The target is a Planctomycetaceae protein annotated as polyketide cyclase / dehydrase and lipid transport.

Target sequence: MKTTASVEIDRPIEDVFDLTIHHVAEWSDVVIEDQIIEETPDVVGTTFRSITENQGEQMVFEGVVTQYQYPNLNAIQLVGQLFDIDAAYFFERITSHKTKVTQVSDVRPKGGLKIIFLLFGWLMKTASCKAAEKELNNLKEYCEQQEGAIS

Starting binder sequence: MTFDEQLDARNDQYGKVTSLFFQIARLLDEGDTPENRREIRRLARELFRVQDKLADINAKIYEDNGPVESYADIQAVRAAQ

This is the structural model for those sequences.
């Protein structure tokens, strides 16, 4: 199941990239914590644990950075109990003070969730698309309320 | 009910859809027992109730504002109020 969402943020690309990647727990309603496990000099191959929660349903993912290009791209792979995710954030400079953020993901269900995708795929995709849109709007609000340099 | 209250209610119901799907999936992975079958049926009934409520919320939003699909649409409705 593939999803994509986009938002335009009235802030320079460098700021938007840093806020998105390094402050996720501050703007996301879903990600509670990201814990670096092993950091690499090139960023690619950095491993981490991501803890998420949705209405009391907690999920833990083991993650790895698969692509990294400051300030335009951060891509990860997450391995979880119910599904695996390939996810990427793309950042495009529209103007010196406006950035387009595009989030793409590919969710691969496991076990019983495969059955749910087979029977309720449209509803599952709709819920996922709305969640991604809401998360990007949270990011937009966070970035536009945060003025000045990131420190 | 205000527009923002309708959006909050809709987002809450989409969160319930996801949570119910995860709970059912976990029970399916545990194995086929009478207890698990009863709980899956209960969760499925709740899922259908959530789906009906989403249809009602979306219909009311559409009736009041026309299509509201993107964040830009949300901001346009907010600016008009």

Every structure and outcome here is computed, and none is measured in an experiment.

Trial 1 changes binder Tyr14 to Met. In the first helix of the starting design, our incumbent, the tyrosine rests against target Thr126, Ala127 and Lys130. What's the binding verdict?

Prediction: unfavorable, with weaker binding. Methionine keeps Thr126 and Ala127 but loses Lys130, and nearby hydrogen bonds to target Asn54 and Gln55 disappear. A broad ring probably covers this stretch of target helix better than a flexible chain. Tyr14 stays.

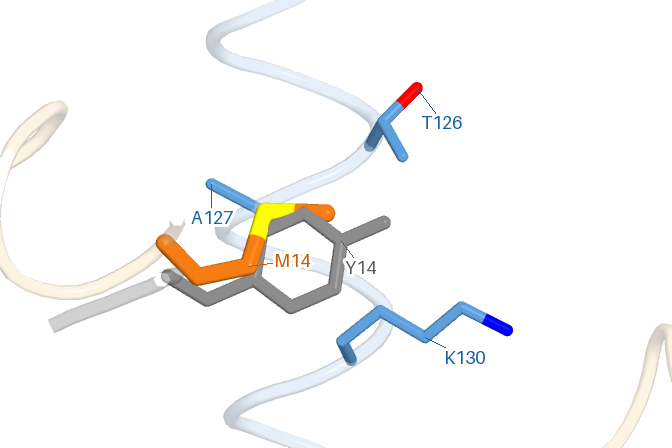
Tyr14 to Met beside target Thr126, Ala127 and Lys130, with the old side chain gray, the new one orange and target residues blue. In every panel, a dashed line is a polar contact in that particular model; the text counts only contacts that most of the models share.

Trial 2 changes binder Val17 to Ile, in the first helix, where valine touches target Leu123 and Ala127. How does complex formation respond?

Prediction: it is favored, and this design becomes the incumbent. Isoleucine touches only Leu123, and binder Arg26 loses a hydrogen bond to the backbone of target Gln58. The extra carbon may bury more hydrophobic surface, but the contacts do not explain the gain.

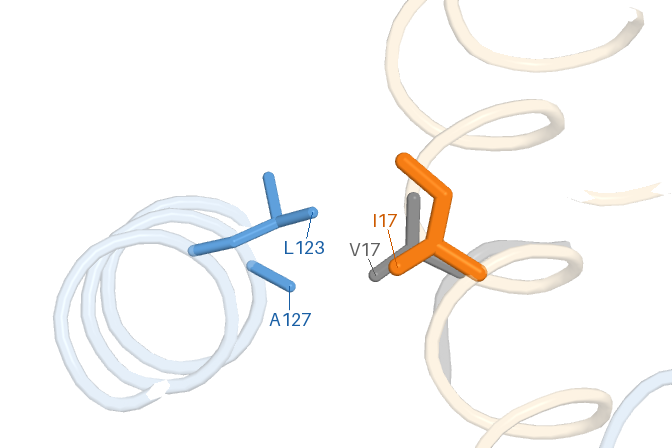
Val17 to Ile, with target Leu123 and Ala127.

Trial 3 changes binder Gly15 to Ser and Leu47 to Phe. The glycine's backbone hydrogen-bonds to target Asn54, while the leucine, in the second helix, has no stable contact in the incumbent. Could the pair give a tighter hold?

Prediction: yes, a tighter hold, and both changes carry forward. Serine keeps the backbone bond and adds a hydrogen bond to target Gln55, while phenylalanine reaches target Phe120 and Leu123. Either or both could be responsible.

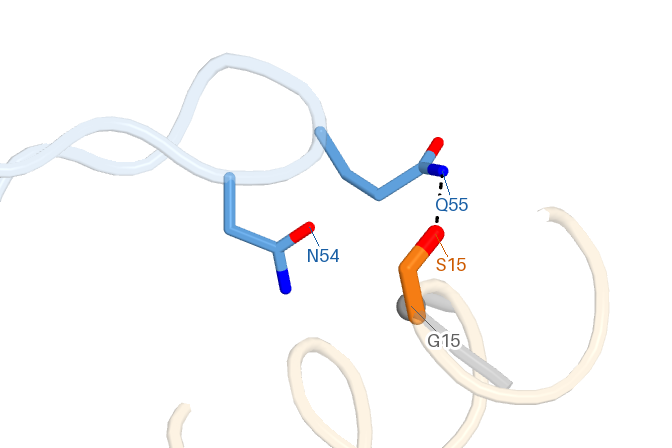
Gly15 to Ser, with target Asn54 and Gln55.

Trial 4 changes binder Ser15 to Gly, Phe21 to Met and Gln75 to Glu. Ser15 bonds to target Asn54 and Gln55. Phe21, in the first helix, nestles among target Ile116, Phe120, Leu123 and Met124, and Gln75, in the third, grazes target Lys140. What's the verdict on binding?

Prediction: indifferent, so the incumbent stands. Glycine loses the Gln55 bond, methionine keeps only Ile116 and Met124, and glutamate brushes target Asn137. A new hydrogen bond from binder Ser19 to target Glu57 may offset the losses.

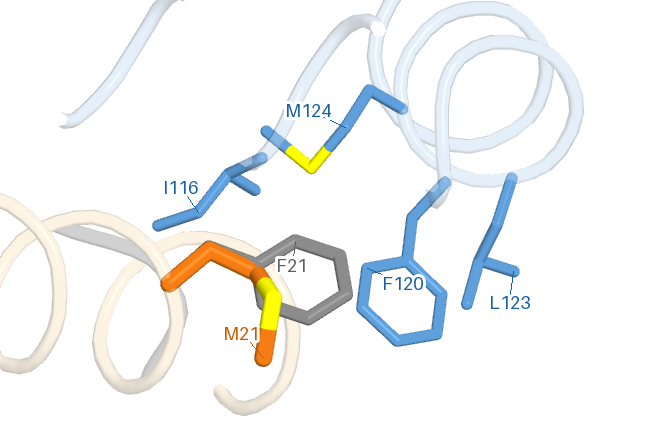
Phe21 to Met, with target Ile116, Phe120, Leu123 and Met124.

Trial 5 changes binder Ala25 to Gly and Glu69 to Asp. The first-helix alanine touches target Leu113, and the glutamate, in a loop, makes a backbone hydrogen bond to target Lys130. What happens to complex formation?

Prediction: it is unaffected, and neither change is kept. Glycine only skims target Gly112 and Leu113. Aspartate preserves the bond, plausibly because a backbone interaction depends little on side-chain length.

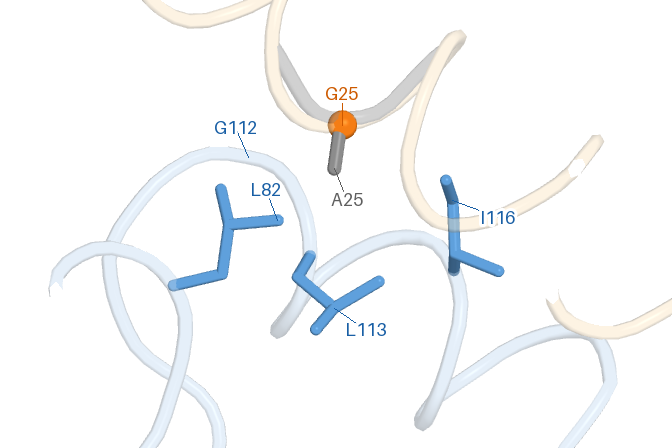
Ala25 to Gly, with target Leu82, Gly112, Leu113 and Ile116.

Trial 6 changes binder Tyr14 to Ser, Phe21 to Met and Arg26 to Gln. Tyr14 covers target Thr126, Ala127 and Lys130, and Phe21 fills the hydrophobic patch around target Phe120. Arg26, also in the first helix, forms a salt bridge with target Glu57 and touches Leu82. Could these changes tighten the hold?

Prediction: no, a far looser hold, and all are dropped. Serine makes no lasting contact, methionine loses Leu123, and glutamine keeps Leu82 without the salt bridge. Since Met21 is tolerated in trial 4, the lost tyrosine and charge pair are likelier causes, though their shares are unknown.

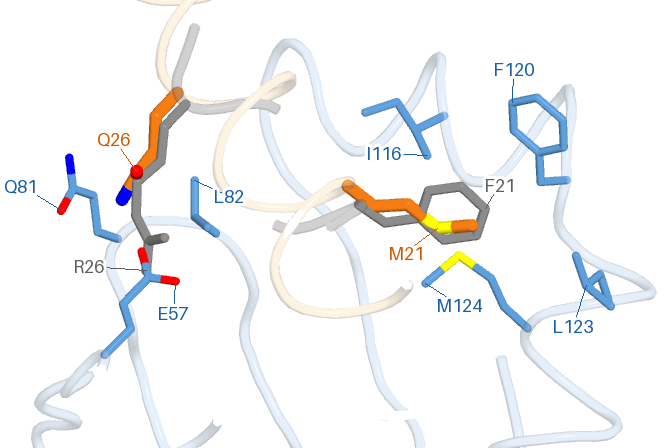
Phe21 to Met and Arg26 to Gln, with target residues including Glu57, Leu82, Phe120 and Leu123.

Trial 7 changes binder Asp12 to Asn, Phe21 to His and Arg78 to Asn. Asp12, in the first helix, hydrogen-bonds to target Gln55. Phe21 occupies the hydrophobic patch, and Arg78, in the third helix, just reaches target Asn137. How does binding fare?

Prediction: strongly unfavorable, with much weaker binding, so the incumbent remains. The binder cannot be placed reliably, leaving its new contacts unknown. Burying polar histidine among hydrophobic side chains is a plausible cause, but the trial does not isolate it.

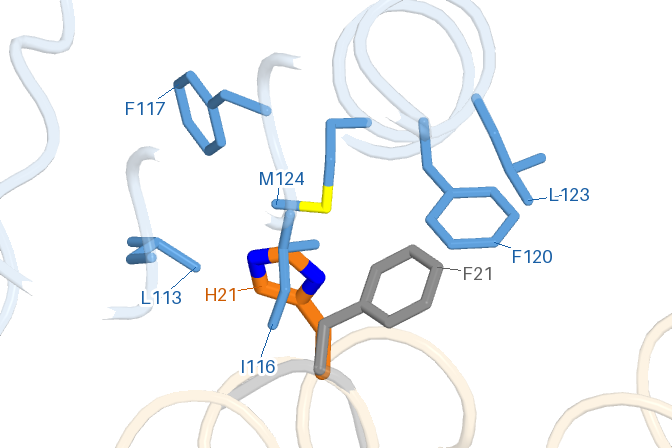
Phe21 to His, laid onto the incumbent's pose near target Ile116, Phe120, Leu123 and Met124.

Trial 8 changes binder Asn11 to Gln, early in the first helix, where asparagine lies against target Lys134. What is the effect on complex formation?

Prediction: essentially none, and Asn11 stays. Glutamine meets the same lysine, so lengthening the amide seems to add little.

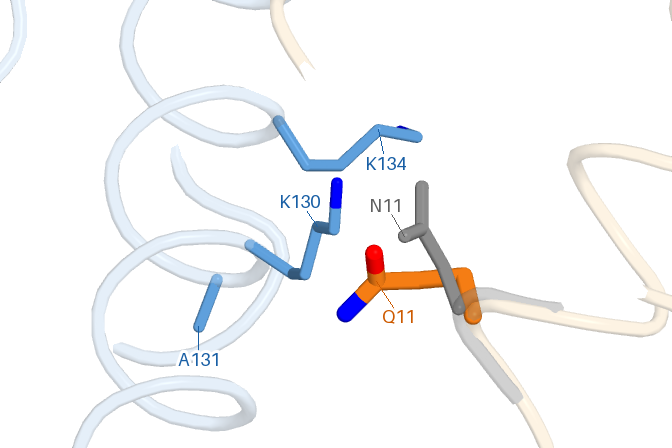
Asn11 to Gln, with target Lys130, Ala131 and Lys134.

Trial 9 changes binder Asp12 to Asn alone, at the hydrogen bond to target Gln55. Could this give a firmer grip?

Prediction: no, the grip stays similar, and Asp12 is retained. Asparagine makes the bond too, so the charge appears dispensable. This shifts suspicion in trial 7 toward the other changes, especially His21.

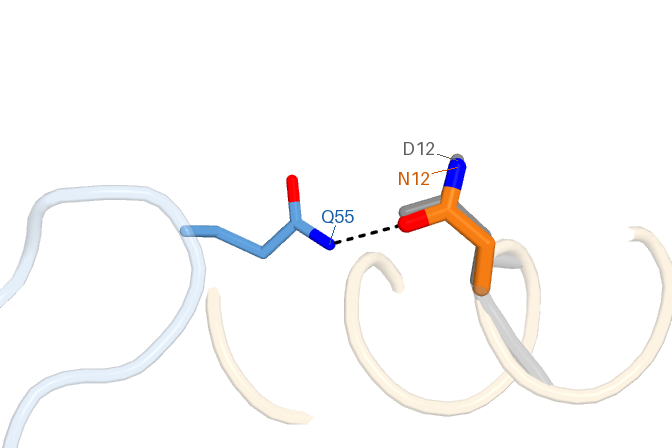
Asp12 to Asn, with target Gln55.

Trial 10 changes binder Asn11 to Arg, Leu28 to Ile and Gln51 to Ile. Asn11 touches target Lys134, and Leu28, late in the first helix, touches target Gly112. Gln51, in the second helix, grazes target Trp122 and Leu123. What's the binding verdict?

Prediction: favorable, with stronger binding, and all three enter the incumbent. Arg11 and Ile28 keep the same partners, while Ile51 only brushes Leu123. These contacts neither explain the gain nor single out a change.

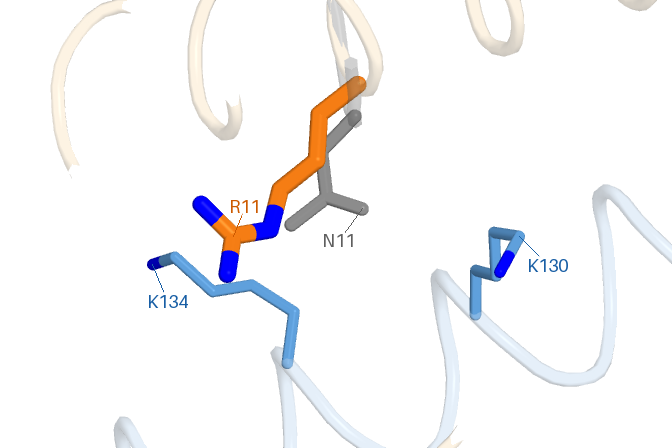
Asn11 to Arg, with target Lys130 and Lys134.

Trial 11 changes binder Gln23 to Ala, in the first helix, where glutamine leans on target Glu57. How does complex formation respond?

Prediction: it is unaffected, and Gln23 stays. Alanine gives up the contact, which suggests that it contributes little.

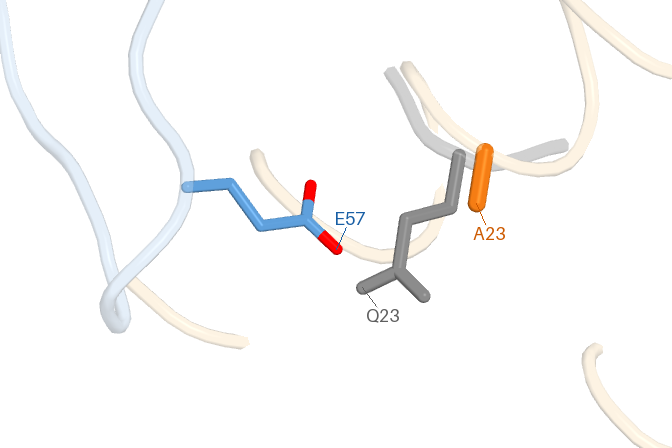
Gln23 to Ala, with target Glu57.

Trial 12 changes binder Gln23 to Ile, again beside target Glu57. Could a branched hydrophobic side chain tighten the hold?

Prediction: no, the hold is much the same, and the incumbent stands. Isoleucine does touch Glu57, but as with alanine, this position seems to matter little.

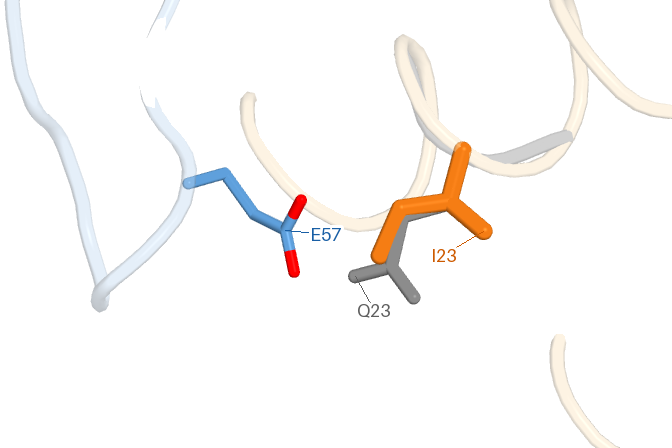
Gln23 to Ile, with target Glu57.

Trial 13 changes binder Arg11 to Tyr and Ser19 to Arg, both in the first helix. Arg11 rests on target Lys134, and Ser19 on target Gln55. What's the verdict on binding?

Prediction: indifferent, and neither is kept. Tyrosine spreads across target Lys130, Ala131 and Lys134, while Arg19 reaches Gln55 and Glu57. Wider contact with these largely polar surfaces may not repay the cost of displacing water.

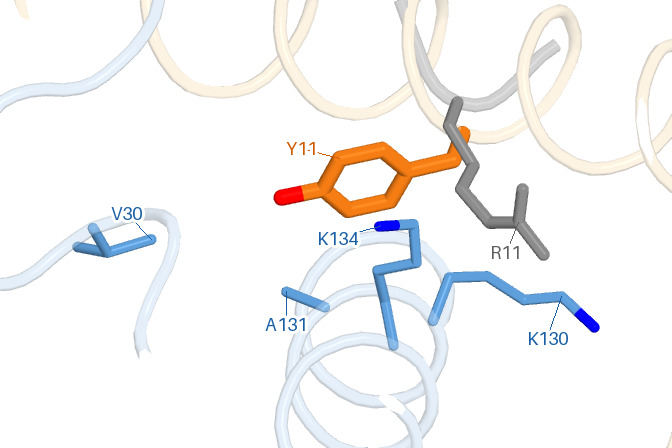
Arg11 to Tyr, with target Val30, Lys130, Ala131 and Lys134.

Trial 14 changes binder Phe47 to Tyr, where the second-helix ring sits against target Phe120 and Leu123. What happens to complex formation?

Prediction: it is strongly disfavored, and Phe47 stays. No trustworthy bound arrangement emerges. The only addition is a hydroxyl, which may crowd this hydrophobic site or be buried without a hydrogen-bond partner.

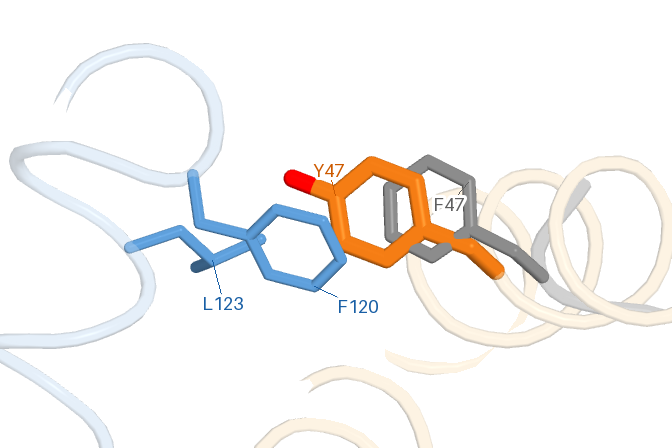
Phe47 to Tyr, with target Phe120 and Leu123.

Trial 15 changes binder Ile51 to Phe, a turn further along the second helix, where isoleucine only skims target Leu123. Could this give a tighter hold?

Prediction: yes, a tighter hold, making a new incumbent. Phenylalanine settles against target Trp122 and Leu123. Its larger ring probably spans a gap that glutamine and isoleucine leave open.

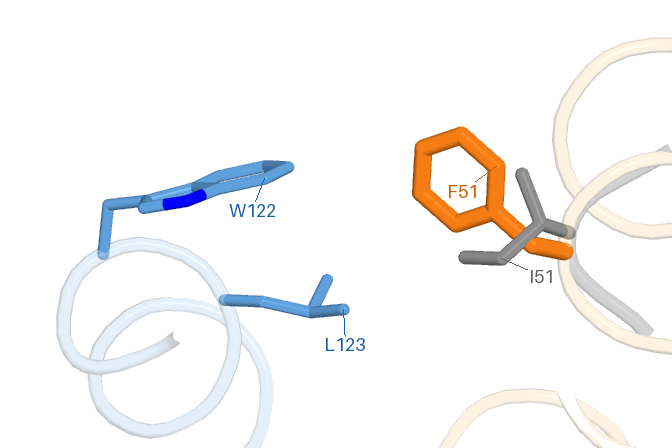
Ile51 to Phe, with target Trp122 and Leu123.

Trial 16 changes binder Ser15 to Leu, in the first helix, where serine hydrogen-bonds to target Asn54 and Gln55. What's the binding verdict?

Prediction: indifferent, and Ser15 stays. Leucine keeps the backbone bond to Asn54 and presses against that residue, but the side-chain bonds vanish, as do the contacts of binder Asp12 and Lys16 with Gln55. The new packing and a salt bridge from binder Arg11 to target Asp29 may compensate.

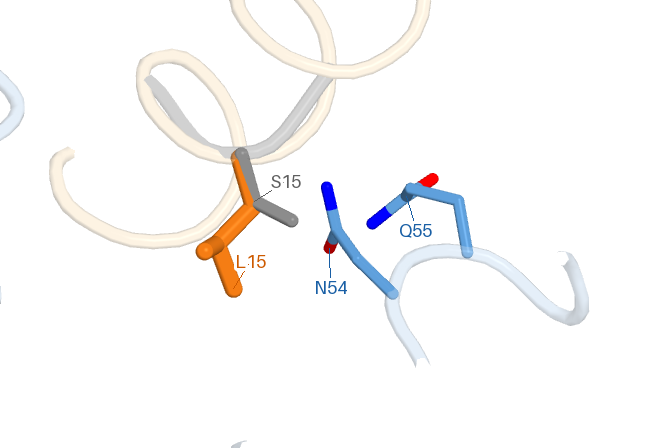
Ser15 to Leu, with target Asn54 and Gln55.

The best design is the incumbent from trial 15, predicted to bind far better than the start, with a confidently modelled interface. It carries Asn11 to Arg, Gly15 to Ser, Val17 to Ile, Leu28 to Ile, Leu47 to Phe and Gln51 to Phe.

Final binder sequence: MTFDEQLDARRDQYSKITSLFFQIARLIDEGDTPENRREIRRLAREFFRVFDKLADINAKIYEDNGPVESYADIQAVRAAQ

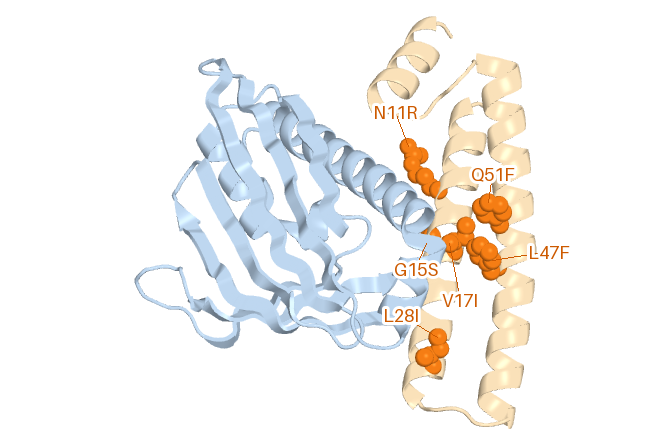
The final complex, with the target pale blue, the binder pale orange and side chains that differ from the start as orange spheres.

The predictions favor hydrophobic coverage of the target's helical surface from Ile116 to Met124. Binder Ile17, Phe21, Phe47 and Phe51 converge on target Leu123, and the gains at 17 and 51 each come from a single change. Binder Phe22 lies against target Met59, Leu82, Phe83 and Leu113, but is never varied.

Around this core, the predictions favor tyrosine over methionine at binder position 14 and, less certainly, keeping Arg26 paired with target Glu57. Positions 11, 12, 15 and 23 tolerate substitution, and extra contacts there need not help. What to avoid is shrinking Tyr14 or bringing polar groups into the hydrophobic patch, as with tyrosine at 47 and probably histidine at 21.